Mutations in an antibody Fv against an OmpR/PhoB-type domain

The target was an OmpR/PhoB-type domain-containing protein from Enterobacteriaceae.

Target sequence: MNKVLFGYYIGPDIQLDIIHKHLINTSGRLKSGKRERIPLRDTKLRLLMYLLAHGDKGVITTQRLMINVWDKYGLRSSAPRLWQVMQDLKLTLSMMGIDDDFISRVDNKGYQVNSAIVTALYCESRLQNLPINDTFSVDESRELHPSL

Starting Fv, numbered sequentially along each chain: VH: EVQLQQSGPELVQPGASVKISCKTSGYNLTDEYMHWVKQSHGKSLEWIGGIDTEDGSTSYKQSFKDKATLTVDKSSSTAYMELNSLTSEDSAVYYCATEPGSYWGQGTLVTVSA VL: DILLTQSPAILSVSPGERVSFSCRASQSVGTQLHWFQQRINGSPRLLIEYATFRVSGIPSRFSGSGSGTDFTLTINSVESEDIADYYCQQTMTPTQTFGSGTKLEIK

Nothing was measured in a laboratory; every structure and effect described here was a computed prediction.

The first round introduced light V55->I in CDR-L2, and the predicted effect was negative. The valine had packed against target R76, whereas with isoleucine the complex could not be modelled reliably. There may have been little room for a larger side chain, although no dependable contacts were available to show this. The starting sequence remained the working design.

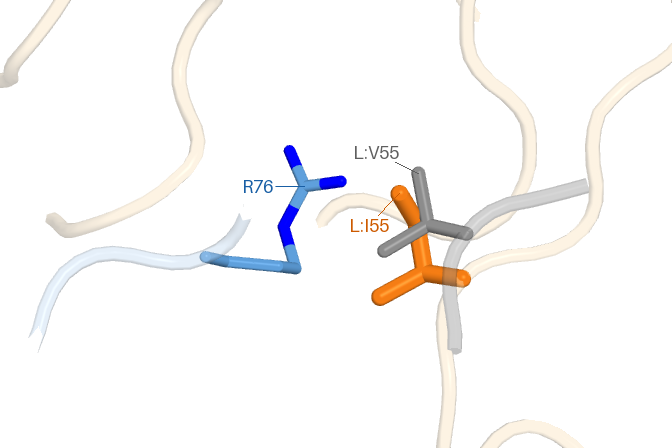
Light V55->I, with the old side chain in gray, the new one in orange and target R76 in blue. Throughout, dashed lines are the polar contacts of just the one model drawn; the text follows the consensus of the predictions, so the two can differ.

Round two combined heavy N28->K in CDR-H1 with heavy D55->S in CDR-H2, a pair that was predicted to improve binding. Heavy N28 had only grazed target D42, but the longer, positively charged lysine formed a salt bridge with it, despite lying near the like charge of target K21. Heavy D55 had rested on target P39, which the smaller serine hardly reached. The new salt bridge was a plausible source of the gain, but neither mutation was tested alone. Both entered the working design.

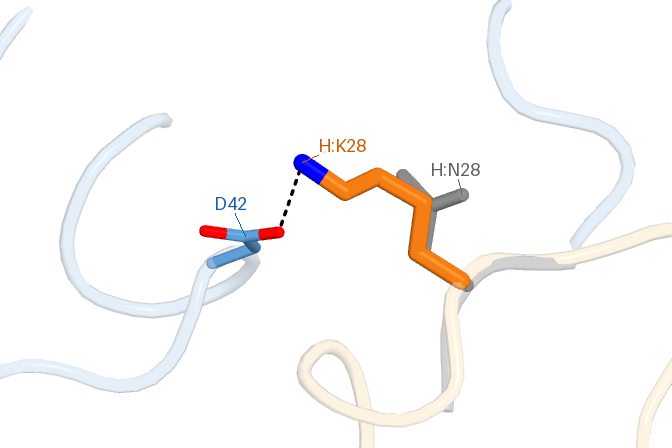
Heavy N28->K beside target D42.

In round three, heavy S102->D in CDR-H3 left predicted binding essentially unchanged. The serine's hydrogen bond to target R76 became a salt bridge with the same residue. The added attraction may have been offset by the cost of stripping water from a carboxylate, particularly as that arginine already had an acidic partner in light E49. The serine was kept.

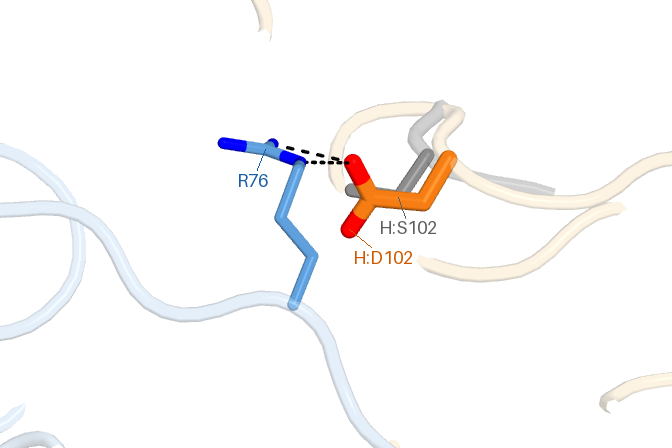
Heavy S102->D beside target R76.

Heavy D31->P in CDR-H1 and light Y50->F in CDR-L2 were made together in round four, with a strongly negative predicted effect. Heavy D31, though close to the acidic target D42, had formed a salt bridge with target R46 and a backbone hydrogen bond to target T43, and had packed against target T43 and L75. Light Y50 had lain against target P80, R81 and Q84. Proline removed a charge and a backbone NH, while phenylalanine removed a hydroxyl. The mutant gave no trustworthy bound arrangement, and the harm could not be assigned to either change. Both were discarded.

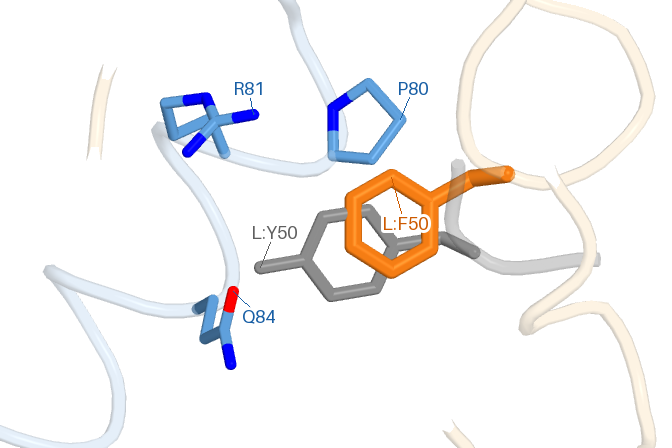
Light Y50->F with target P80, R81 and Q84.

Round five tested heavy Y33->P in CDR-H1, and the predicted effect was positive. The tyrosine had made only marginal contact with target R41, whereas the proline packed against it. Elsewhere, heavy E32 recovered a hydrogen bond to target W70 seen in the starting design, and heavy E99 gained a salt bridge with target R81 while approaching the like charge of target D88. Heavy D31 stopped packing against target T43. These scattered changes suggested that the compact, rigid proline let the loops settle more favorably against the target. The mutation was carried forward.

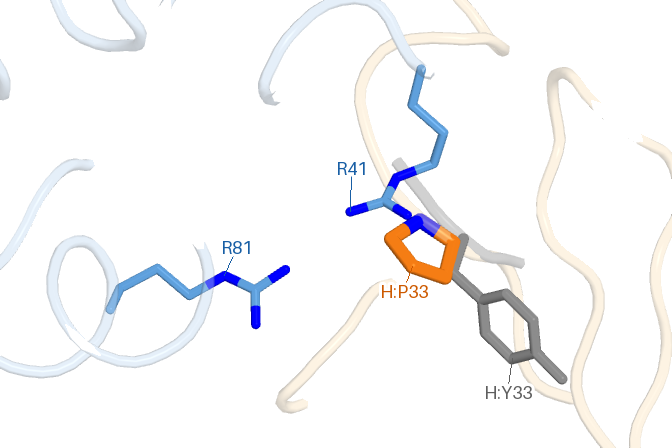
Heavy Y33->P with target R41 and R81.

The neighboring mutation heavy E32->W, in round six, was predicted to impair binding severely. The glutamate had supplied a hydrogen bond to target W70 and a salt bridge with target R81, and with tryptophan the Fv could not be placed with confidence. A bulky, neutral ring was presumably a poor substitute for a carboxylate facing an arginine. The working design retained its glutamate.

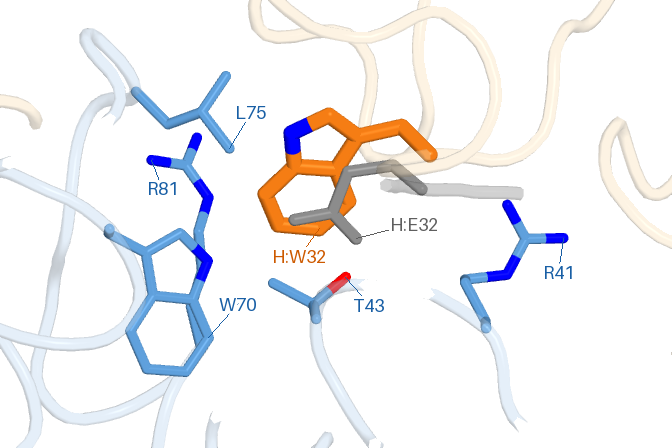
Heavy E32->W among target R41, T43, W70, L75 and R81.

Round seven paired heavy D31->A with heavy P33->D, and the predicted effect was strongly negative. The alanine made backbone hydrogen bonds to target T43 and R46, but lacked the salt bridge with target R46 and the packing against target L75. The new aspartate replaced the proline's packing against target R41 with a salt bridge. Heavy Y27 and E32 picked up contacts with target G74 and L75, respectively, but target D42 lost both its salt bridge with heavy K28 and its backbone hydrogen bond with heavy T30. A new ion pair apparently could not compensate for this disturbance along CDR-H1, and neither mutation was kept.

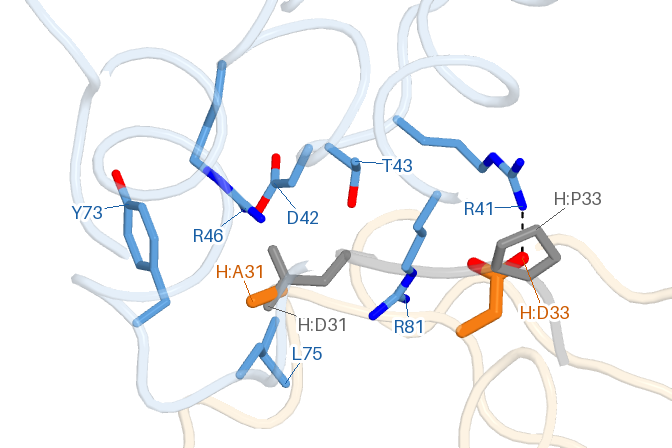
Heavy D31->A and P33->D, with target residues including R41, D42, T43, R46 and L75.

In round eight, heavy S55->T and the framework mutation light E49->Q were together predicted to impair binding greatly. Threonine packed against target P39, as the serine by then also did. Glutamine preserved the hydrogen bond to target S78 but gave up the salt bridge with target R76 and the packing against target P80. Contacts between CDR-H3 and target R76 also shifted, and heavy D52 no longer packed against target R41. Loss of the charge seemed the likelier cause, though the pairing left this unproven. The working design stayed as it was.

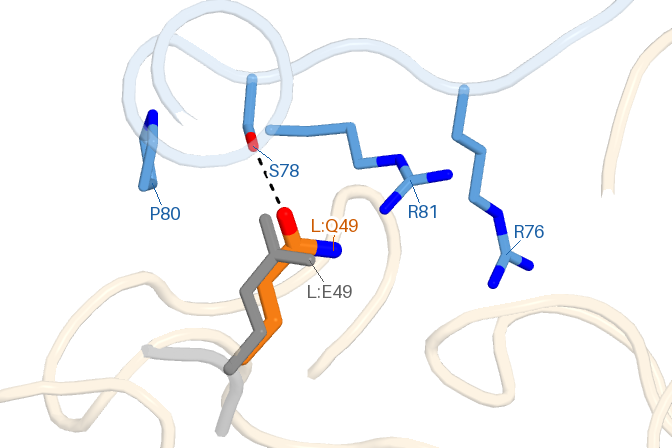
Light E49->Q with target R76, S78, P80 and R81.

Round nine returned to heavy S102->D, now in the presence of heavy P33, and the predicted effect was again neutral. As before, a salt bridge with target R76 replaced the hydrogen bond, so the exchange offered no evident advantage in either background. It was not adopted.

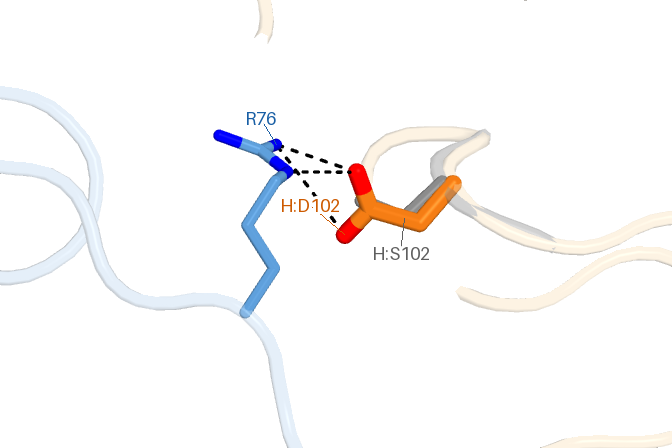
Heavy S102->D shown with target R76.

Light R54->L in CDR-L2, the mutation of round ten, made no appreciable difference to predicted binding. Neither arginine nor leucine kept a consistent contact with the target, which probably explained why so large a chemical change was tolerated. The arginine stayed in the working design.

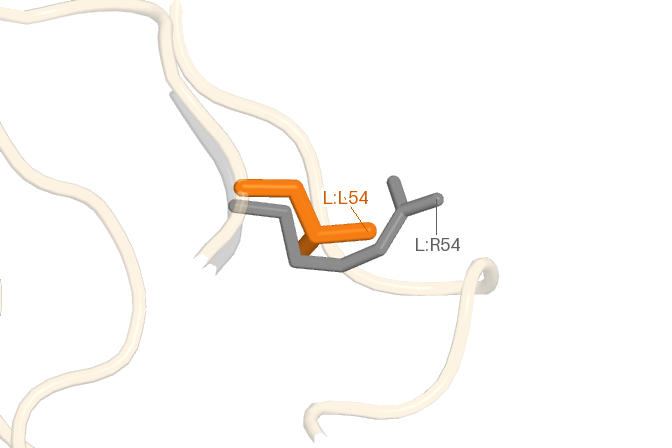
Light R54->L, with no target residue near enough to be drawn.

For light V55->F in round eleven, the predicted effect was strongly negative. Phenylalanine still packed against target R76, now joined by light S56, but the partners of target R81 changed. That arginine gained a hydrogen bond with heavy S102 and a salt bridge with light E49 while losing its bridge with heavy E99, and heavy E32 lost its hydrogen bond to target W70. Taken with the isoleucine result, this suggested that extra bulk here disturbed the surrounding polar contacts. Valine was retained.

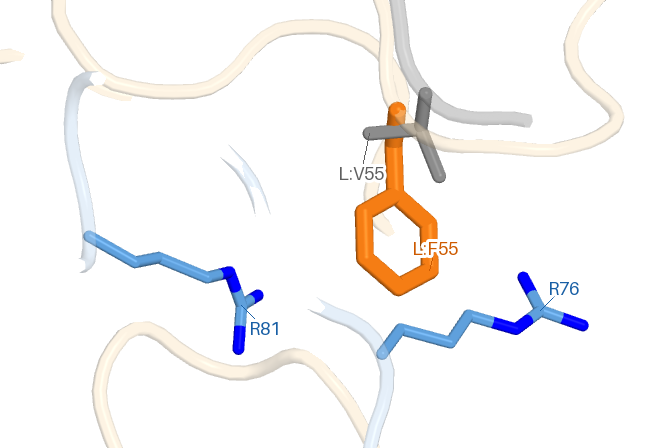
Light V55->F with target R76 and R81.

Round twelve brought together heavy S55->N and, in CDR-H3, heavy Y103->F, which were predicted to impair binding substantially. Asparagine maintained the packing against target P39. Phenylalanine lay against target R76 but, having no hydroxyl, lost the tyrosine's hydrogen bond to that residue's backbone. Although heavy S102 gained hydrogen bonds, both heavy E32 and E99 lost their salt bridges with target R81. The hydroxyl may have helped to position the loops, but a contribution from the asparagine could not be excluded. The pair was dropped.

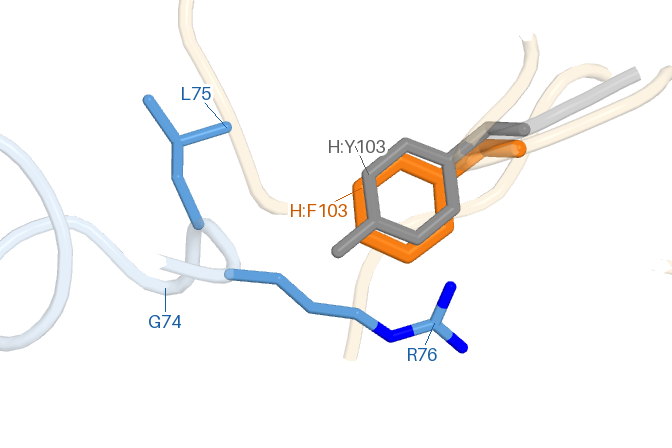
Heavy Y103->F with target G74, L75 and R76.

Heavy E32->Y and heavy P33->W followed in round thirteen, and their predicted effect was large and negative. The original residues had engaged target W70, R81 and R41, whereas the aromatic pair yielded no reliable model of the complex. The result agreed with round six in disfavoring a ring at heavy position 32, although the adjacent tryptophan could also have caused crowding. Neither was carried forward.

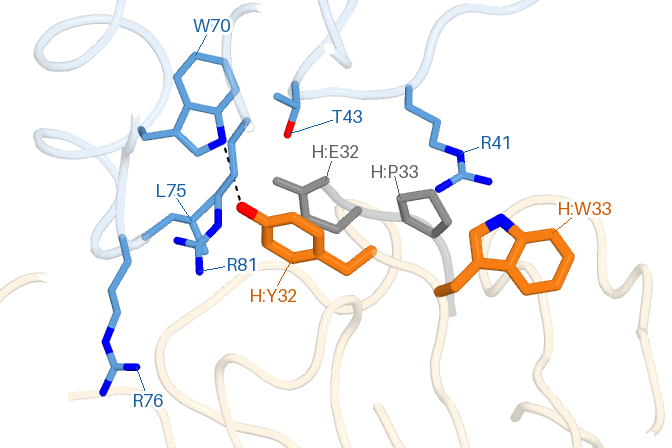
Heavy E32->Y and P33->W, with target residues including R41, W70 and R81.

In round fourteen, heavy T30->D in CDR-H1 was predicted to impair binding sharply. The threonine had formed both a backbone hydrogen bond and a further hydrogen bond with target D42. Aspartate kept the backbone bond and gained a salt bridge with target K21, but set a negative charge beside target D42. Target R41 meanwhile paired with heavy E32 and lost its contacts with heavy D52. Repulsion and this rearrangement probably outweighed the new bridges, and the threonine was kept.

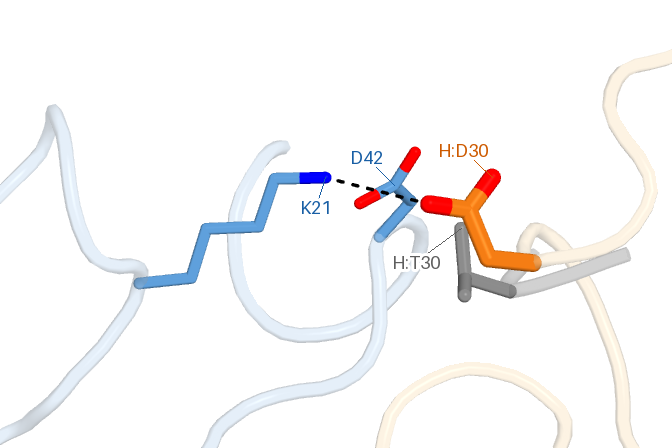
Heavy T30->D with target K21 and D42.

The best design overall was therefore that of round five, carrying heavy N28->K, Y33->P and D55->S with an unchanged light chain. It was predicted to bind far better than the starting Fv, although its interface was modelled with only moderate confidence.

Final sequence: VH: EVQLQQSGPELVQPGASVKISCKTSGYKLTDEPMHWVKQSHGKSLEWIGGIDTESGSTSYKQSFKDKATLTVDKSSSTAYMELNSLTSEDSAVYYCATEPGSYWGQGTLVTVSA VL: DILLTQSPAILSVSPGERVSFSCRASQSVGTQLHWFQQRINGSPRLLIEYATFRVSGIPSRFSGSGSGTDFTLTINSVESEDIADYYCQQTMTPTQTFGSGTKLEIK

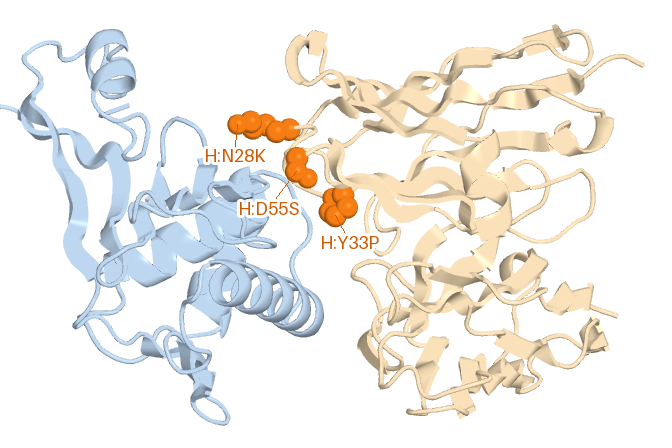
The whole final complex, with the target in pale blue, the Fv in pale orange and the side chains that differ from the start as orange spheres.

Overall, the predictions favored acidic side chains facing the target's basic residues: heavy D31 with target R46, heavy E32 and E99 with target R81, heavy D52 with target R41, heavy E54 with target K21, and light E49 with target R76. Near target D42 they favored a neutral hydrogen-bonding threonine at heavy 30 and a lysine at heavy 28, the latter introduced together with serine at heavy 55. Compact side chains suited heavy 33 and light 55, while heavy Y27 and light Y50 and F53 provided aromatic packing and heavy Y103 bonded to the target backbone. The predictions disfavored rings at heavy 32, added bulk at light 55, an acid at heavy 30, and the paired mutations that removed heavy D31, light E49 or the hydroxyl of heavy Y103. An extra salt bridge was not in itself enough to improve predicted binding, and the gains came where the existing polar contacts were largely preserved.